# Shaping a nanobody against ATP phosphoribosyltransferase

The starting design is a 121-residue nanobody that uses all three CDR loops and part of its framework to meet ATP phosphoribosyltransferase from Dikarya.

Target: MASSLRRFTLVFYVPPASAAACKAAIFKAGAGRYPGPGGYTECAWQTSGTGQFRPGDAANPAIGKVGELEETPEVRVETLIVGEDTTRNAVAALKEAHPYEEVPYQVYRVEDF

Starting nanobody: QVQLQESGGGLVQPGGSLRLSCAASGFTVYDYLMSWVRQAPGKGLEVVSDIAFGTDSTYYADSVRGRFTISRDNAKNTLYLQMNSLKPEDTAVYYCAKTKGSYSFDGFGYRGPGTQVTVSS

The predicted pose of the binder on its target:
Amino acid sequence: MASSLRRFTLVFYVPPASAAACKAAIFKAGAGRYPGPGGYTECAWQTSGTGQFRPGDAANPAIGKVGELEETPEVRVETLIVGEDTTRNAVAALKEAHPYEEVPYQVYRVEDF
Amino acid sequence: QVQLQESGGGLVQPGGSLRLSCAASGFTVYDYLMSWVRQAPGKGLEVVSDIAFGTDSTYYADSVRGRFTISRDNAKNTLYLQMNSLKPEDTAVYYCAKTKGSYSFDGFGYRGPGTQVTVSS
């Protein structure tokens, strides 16, 4: 019954100013809800860090030269999601709230040990 | 066509203040995460401050927190950086940036040409 639902961990990266809005959106879609007797909701873990990247020719910047390593402050957020449909809804909500066109996220399937 | 034009830089003594402006055209500033980024002589780029799209949520680098304030005027489509209690370490070229791609200042927006801020006695 309860064990028939698949569980996932959603991880995403976001500029710090937008982290609260992204969390609110995915929680509204059902992320971060634990099934235990405590009934905890809006559950997530996050850490502040530095993202890095080197823009390729596809980045097409209007000024200066492409190819310099860039670093930017970001927050890494992770949260549990129960059920495939809820996970799909949470990812869609994340994409709508996230400031990037290409949202950096991963979904990991959780094993039942 | 997306364009960003910074202004308001200059020479100022330590402890002084400047207000940078970034006039934007070709897009609505409120609809994007907007950033002030600086490059000190011989250094890489540092994100100084962000303001989130659709809200007043902000970010400040530790080196400027409490001294700098990011804001925007949606009627004028302009982003601002109020810089108070300036230090020699704040000497840099300051760029306004429109953030739209994964981890980048991408090709739909870009940094403007920048404005020089020099803090020196």
């Amino acid at each position: 019954m309860a064990s028939s639902l698949r569980r996932f961990t959603l991880v995403f990266y976001v500029p710090p100013a937008s982290a609260a809005a992204c969390k609110a959106a995915i929680f509204k879609a059902g992320a971060g809800r634990y099934p235990g007797p405590g009934g905890y909701t809006e559950c997530a873990w996050q850490t502040s860090g530095t993202g890095q990247f080197r823009p390729g020719d596809a980045a097409n910047p209007a000024i200066g030269k492409v190819g310099e390593l860039e670093e930017t402050p970001e927050v890494r957020v992770e949260t549990l999601i129960v059920g495939e449909d809820t996970t799909r809804n949470a990812v869609a909500a994340l994409k709508e709230a996230h400031p990037y066109e290409e949202v950096p996220y991963q979904v990991y399937r959780v094993e039942d040990f | 066509q997306v364009q960003l034009q910074e202004s308001g830089g200059g020479l100022v003594q330590p402890g002084g203040s400047l207000r940078l402006s970034c006039a934007a055209s070709g897009f609505t500033v409120y609809d994007y995460l907007m950033s002030w980024v600086r490059q000190a002589p011989g250094k890489g780029l540092e994100v100084v401050s962000d303001i989130a799209f659709g809200t007043d949520s902000t970010y400040y680098a530790d080196s400027v927190r409490g001294r700098f304030t990011i804001s925007r005027d949606n009627a004028k489509n302009t982003l601002y950086l109020q810089m108070n209690s300036l230090k020699p370490e704040d000497t840099a070229v300051y760029y306004c940036a429109k953030t739209k791609g994964s981890y980048s200042f991408d090709g739909f927006g870009y940094r403007g040409p920048g404005t020089q801020v020099t803090v020196s006695s």

Numbering is sequential along each chain, with no antibody scheme applied. The binder's Leu33, Ala52, Phe53 and Tyr59 cover a proline-rich surface around target Pro15, Pro16 and Pro99, while framework Val47 meets target Thr72 and Pro73. CDR3 follows the target's Tyr100–Pro104 loop and reaches its Ile63 and Glu70. All structures and outcomes are predictions drawn from a modeled interface, not measurements.

## The proline-rich surface and the middle of CDR3

What does Y59V do in CDR2?

Prediction: It ranks far worse. Binder Tyr59 lies against target Pro16 and Pro73, and with valine the model finds no reliable placement. Aromatic rings stack well on prolines, which may be what valine lacks.

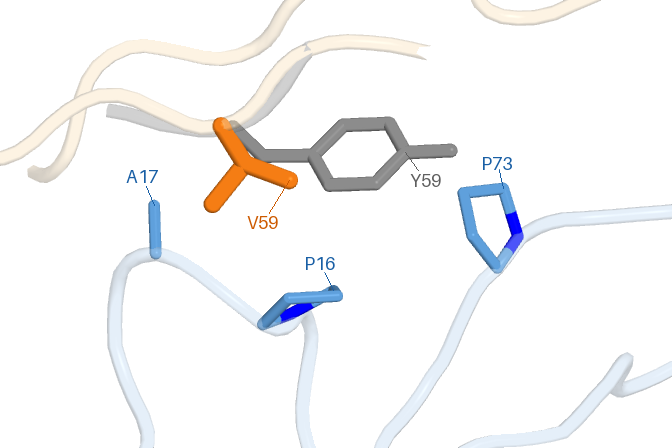
Y59V on the earlier pose, with the old side chain gray, the new one orange, and target Pro16, Ala17 and Pro73 blue. Only one of the repeated predictions is pictured each time, with dashes for its possible hydrogen bonds; the discussion ignores those that don't recur across predictions.

How does S104F fare in CDR3?

Prediction: It is predicted to be neutral. Serine only grazes target Phe53, whereas phenylalanine rests on target Pro104. Binder Tyr103 and Phe105 also gain contacts, yet the extra packing brings no advantage, and the starting design remains the template.

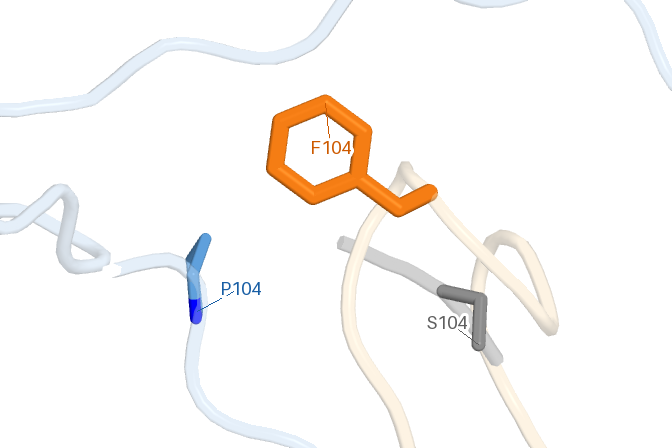
S104F beside target Pro104, with the old binder laid onto the new pose.

What about L33D in CDR1?

Prediction: Predicted affinity is much lower. Leucine sits against target Pro15 and Pro99, and the aspartate variant has no dependable pose. Burying a charge against these nonpolar rings is probably costly.

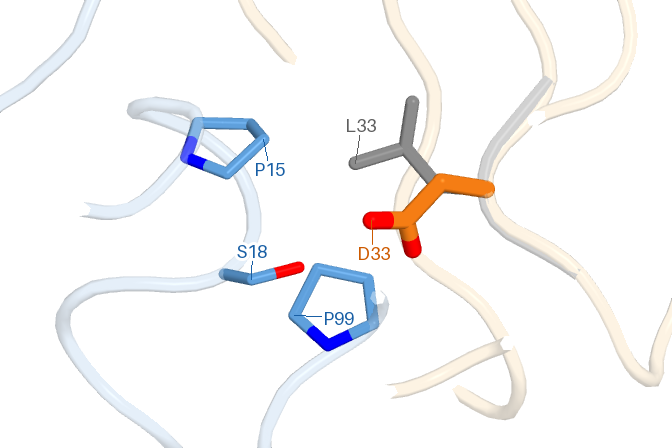
L33D on the earlier pose, near target Pro15, Ser18 and Pro99.

What follows from S102H?

Prediction: It ranks about the same and is not kept. Serine's contact with target Glu102 gives way to glancing approaches to target Phe53, Glu74 and Tyr100, suggesting a tolerant position.

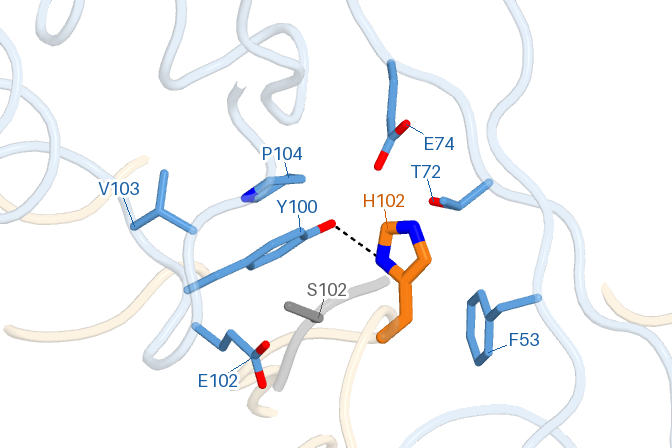
S102H among target Phe53, Glu74, Tyr100 and Glu102.

How does F53K affect CDR2?

Prediction: It is predicted to boost binding and enters the template. Phenylalanine lies along target Ala97, His98 and Pro99. Lysine keeps the Ala97 contact and hydrogen-bonds to the backbone of target Glu96 and His98, while binder Tyr59 adds target Ala17. A target helix ends here, and its exposed carbonyls plausibly suit a positive side chain.

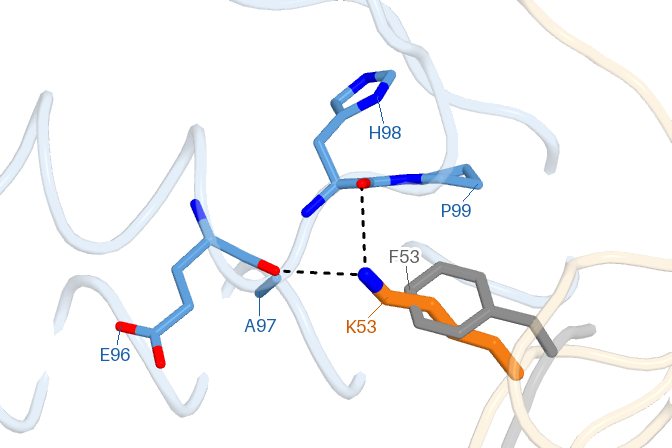
F53K beside target Glu96, Ala97, His98 and Pro99.

Where does Y59I rank?

Prediction: It ranks far worse than the template. Tyrosine touches target Pro16, Ala17 and Pro73, but the isoleucine variant cannot be placed with confidence. As with valine, hydrophobicity alone seems not to replace the ring.

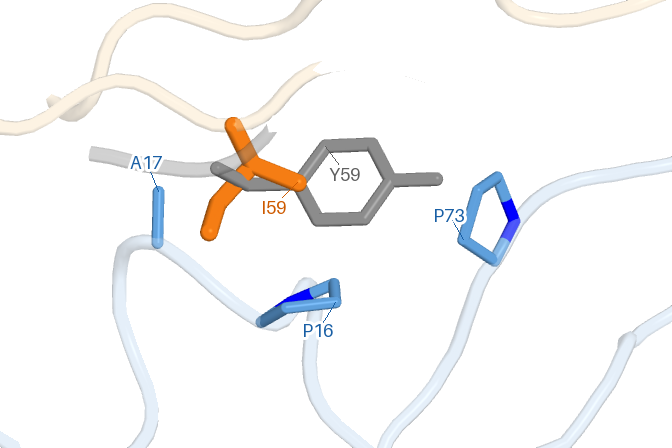
Y59I beside target Pro16, Ala17 and Pro73.

## CDR3 and CDR2 around target Thr72

What do S102T/D106R do together?

Prediction: Predicted affinity increases, and both substitutions are carried forward. Binder Asp106 only skims target Asn60–Ala62. In a shifted pose, arginine nestles against target Pro15, Thr72 and Tyr100, and its backbone hydrogen-bonds to that tyrosine. Binder Ser102, which in the template contacts target Phe53 and hydrogen-bonds to Tyr100, becomes a threonine that just brushes target Glu102.

Elsewhere, binder Gly101 gains a backbone bond with target Glu102, binder Phe105 meets target Phe53, and binder Tyr103 leaves target Pro104. This round cannot assign the benefit to either substitution alone.

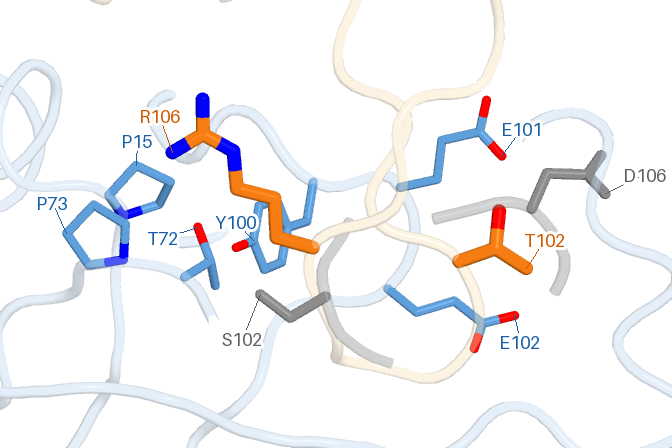
S102T/D106R near target Pro15, Thr72, Tyr100 and Glu102, with the old binder laid onto the new pose.

What is the effect of D50R?

Prediction: It is predicted to diminish binding sharply. Aspartate scarcely reaches target Ala17, yet arginine leaves no reliable pose. That faint contact does not explain the loss, though added bulk or reversed charge might.

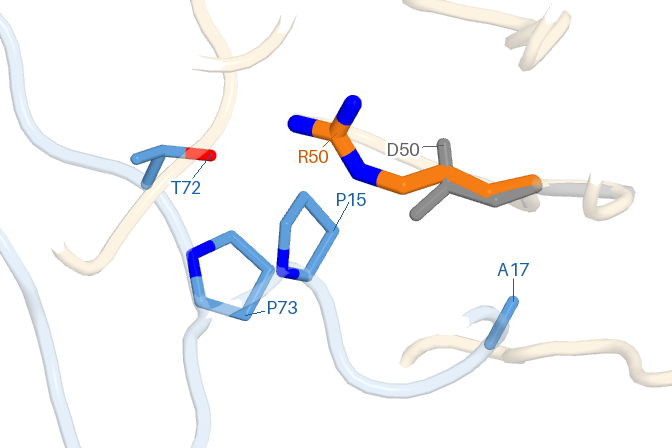
D50R on the earlier pose, near target Pro15, Ala17, Thr72 and Pro73.

How does S104G compare?

Prediction: It ranks better and joins the template. Serine makes only slight contact with target Glu102 and Pro104, whereas glycine hydrogen-bonds to Glu102, backbone to backbone. Binder Phe108 also reaches target Thr72. Glycine's flexibility may allow a closer fit between the loops.

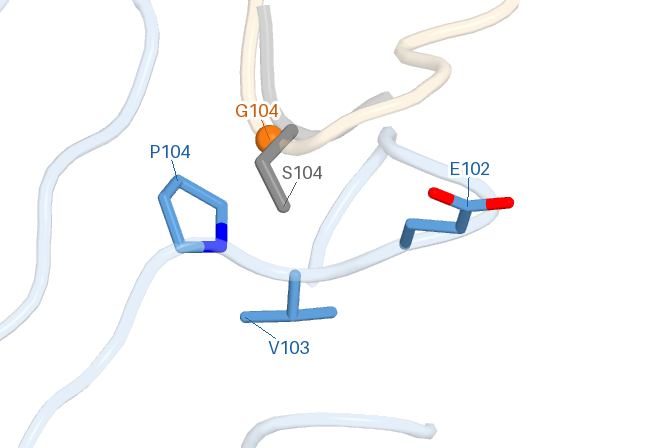
S104G beside target Glu102, Val103 and Pro104.

What happens with R106L?

Prediction: Predicted affinity is lower. Leucine trades arginine's site at target Pro15, Thr72 and Tyr100 for target Phe53, Ile63 and Glu70. Binder Thr99 and Lys100 lose their hold on target Tyr100 and Glu101, so arginine may help seat the loop.

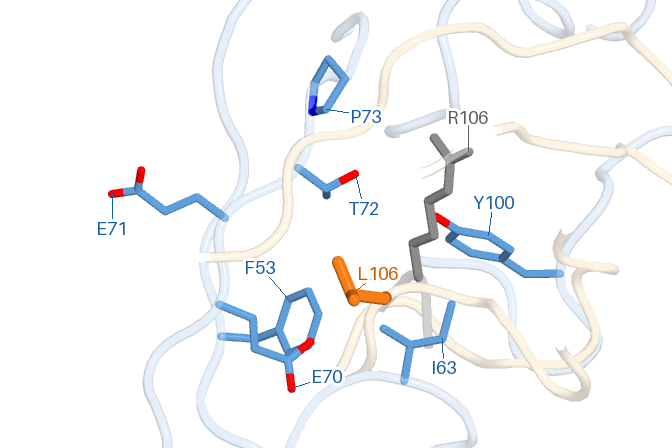
R106L among target Phe53, Ile63, Glu70, Thr72 and Tyr100.

What does R106Y change?

Prediction: It ranks worse. Tyrosine retains only the packing against target Tyr100, and binder Gly101 and Gly104 lose their backbone bonds to the target loop. A rigid ring apparently cannot stand in for arginine's long, flexible, charged side chain.

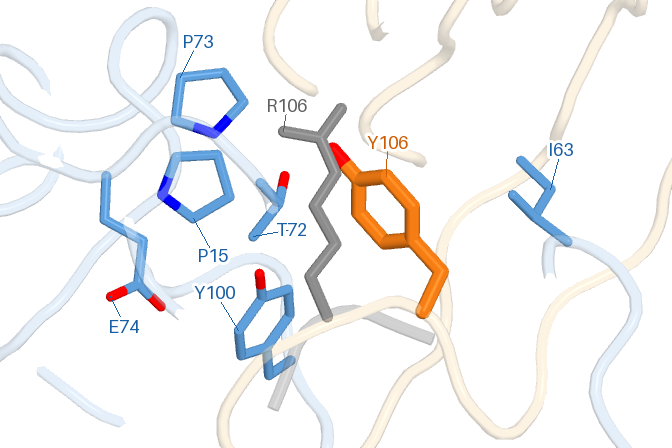
R106Y near target Pro15, Thr72 and Tyr100.

## The flanks of CDR3 and neighboring CDR2

How does T99I fare?

Prediction: Predicted affinity is essentially unchanged, and the template keeps threonine. Threonine rests against target Tyr100, which isoleucine only grazes. Binder Arg106 loses target Pro15, and binder Phe108 loses its backbone bond with target Ala62. The contacts do not explain why the ranking holds.

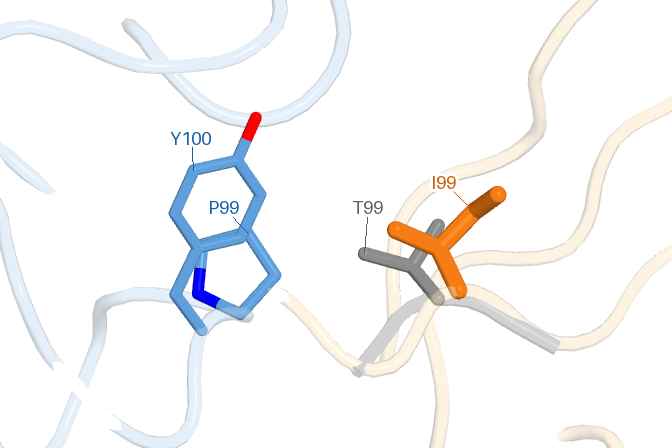
T99I beside target Pro99 and Tyr100.

What does G101Y do?

Prediction: It is predicted to be strongly deleterious. Glycine's backbone bonds with those of target Glu101 and Glu102, whereas tyrosine leans on target Tyr100. Binder Thr99, Lys100 and Arg106 also lose contacts, suggesting that the ring disturbs the pairing of the loops.

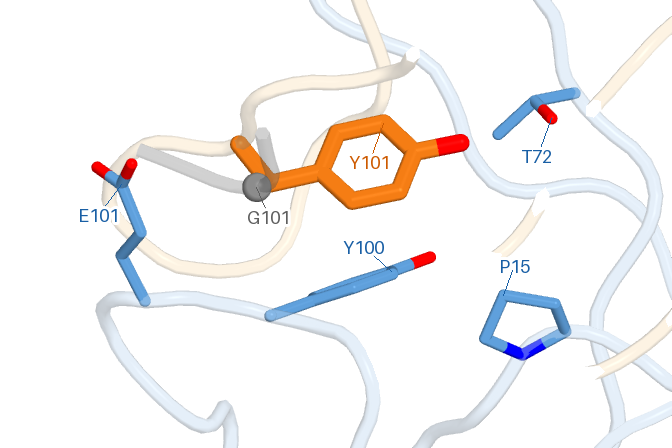
G101Y near target Pro15, Thr72, Tyr100 and Glu101.

What comes of G109R?

Prediction: Predicted affinity decreases. Glycine lies just within reach of target Ala62, and arginine finds no lasting partner. Binder Lys100 gains a salt bridge with target Glu101, but binder Arg106 loses its bond to target Tyr100, and binder Phe108 parts from target Ala62 and Ile63. The cost is probably indirect, through loop shape.

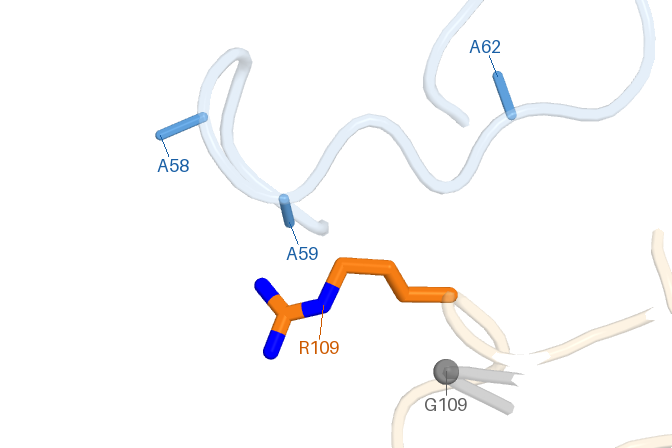
G109R near target Ala58, Ala59 and Ala62.

Where does G101R stand?

Prediction: It ranks far worse. Arginine contacts target Phe53 and Tyr100 in place of glycine's backbone bonds, and binder Lys100 and Gly104 lose theirs too. New contacts, including a salt bridge from Lys100 to target Glu101, seem unable to compensate.

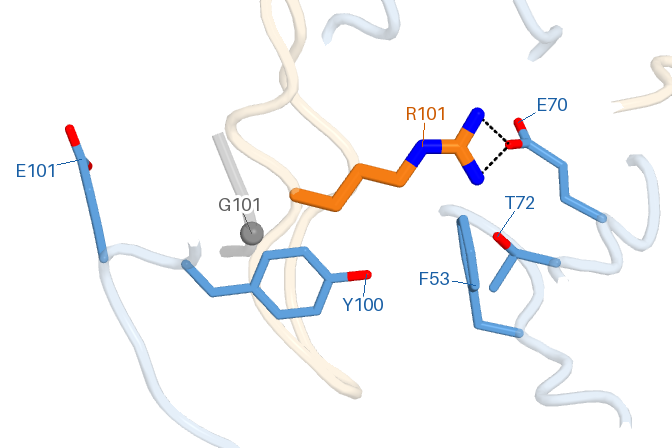
G101R near target Phe53, Tyr100 and Glu101.

How do D50Y/G104R behave as a pair?

Prediction: Predicted affinity is far lower. In the template, binder Asp50 grazes target Ala17 and binder Gly104 bonds with target Glu102, but the variant has no trustworthy pose. Either substitution, or both, could be responsible.

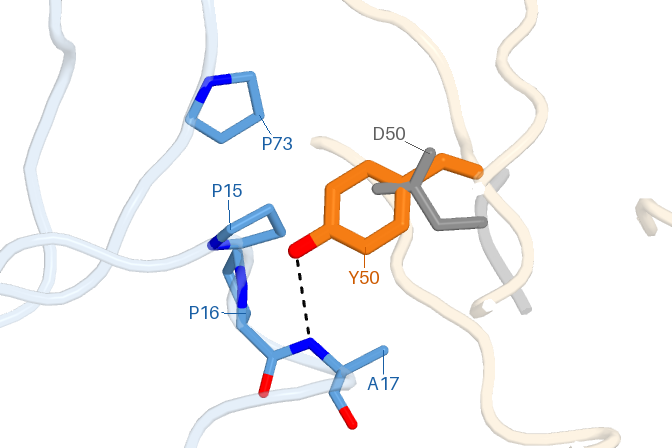
D50Y near target Pro15, Pro16, Ala17 and Pro73.

What about G101P?

Prediction: It is predicted to diminish binding greatly. Proline makes no stable contact where glycine bonds with target Glu101 and Glu102. Binder Lys100 also loses its backbone bond, and binder Phe108 leaves target Thr72. Proline's rigidity and missing amide hydrogen likely hinder the pairing.

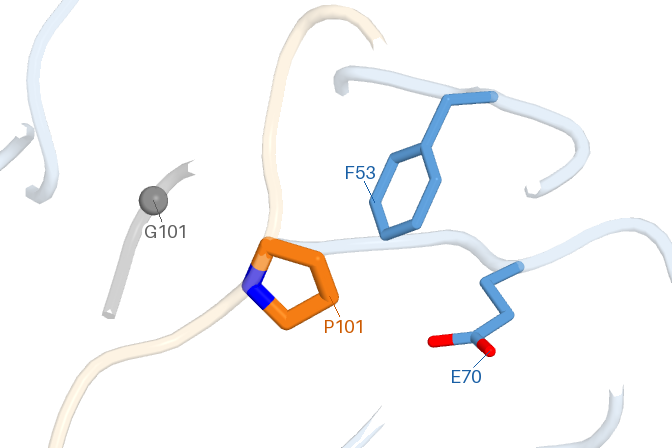
G101P with target Phe53 and Glu70, the old binder laid onto the new pose.

What results from K53V/A97Y?

Prediction: The pair ranks far worse. Valine gives up lysine's bonds to target Glu96 and His98 and merely brushes target Pro99. Binder Ala97 lightly touches target Ile63, while tyrosine there has no steady partner. Despite some new contacts elsewhere, binder Phe108 loses target Ala62, Ile63 and Thr72. The effects of the two substitutions cannot be separated.

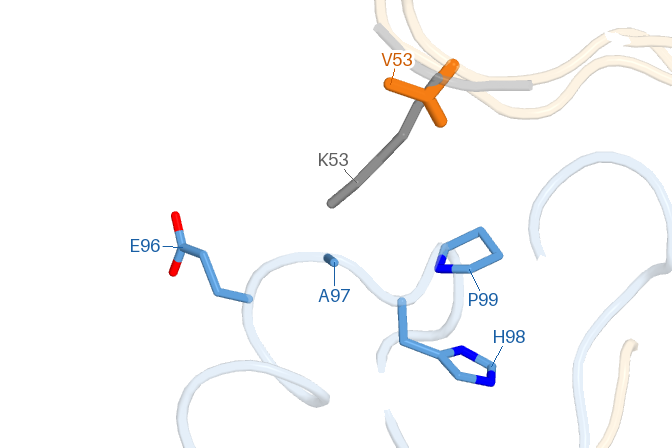
K53V beside target Glu96, Ala97, His98 and Pro99.

## The whole interface

The best design carries F53K/S102T/S104G/D106R. It ranks far better than the start, and its interface is predicted with confidence.

Best nanobody: QVQLQESGGGLVQPGGSLRLSCAASGFTVYDYLMSWVRQAPGKGLEVVSDIAKGTDSTYYADSVRGRFTISRDNAKNTLYLQMNSLKPEDTAVYYCAKTKGTYGFRGFGYRGPGTQVTVSS

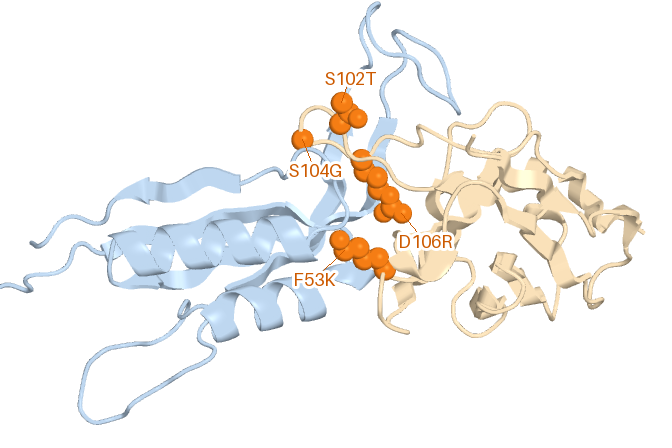
The whole complex, with the target pale blue, the binder pale orange, and side chains that differ from the start as orange spheres.

What does this target want from a binder?

On the target's prolines, the predictions favor nonpolar Leu33 and aromatic Tyr59 in the binder. They also favor long, positive side chains at binder position 53, where lysine reaches the backbone at a helix end, and at 106, where arginine lies against target Pro15, Thr72 and Tyr100.

In CDR3, they favor backbone pairing with target Glu101 and Glu102, with glycines at binder positions 101 and 104. Binder Phe108, Arg111, Leu45 and Tyr95 complete the modeled interface around target Ala62 and Ile63, though none is varied here. Binder positions 99 and 102 tolerate the substitutions tried.

In the binder, the predictions argue against aspartate at 33, branched aliphatic residues at 59, leucine or tyrosine at 106, arginine at 109, replacing Gly101, and probably bulk at 50. Extra packing or a new salt bridge is not favored when it comes at the cost of the backbone pairing.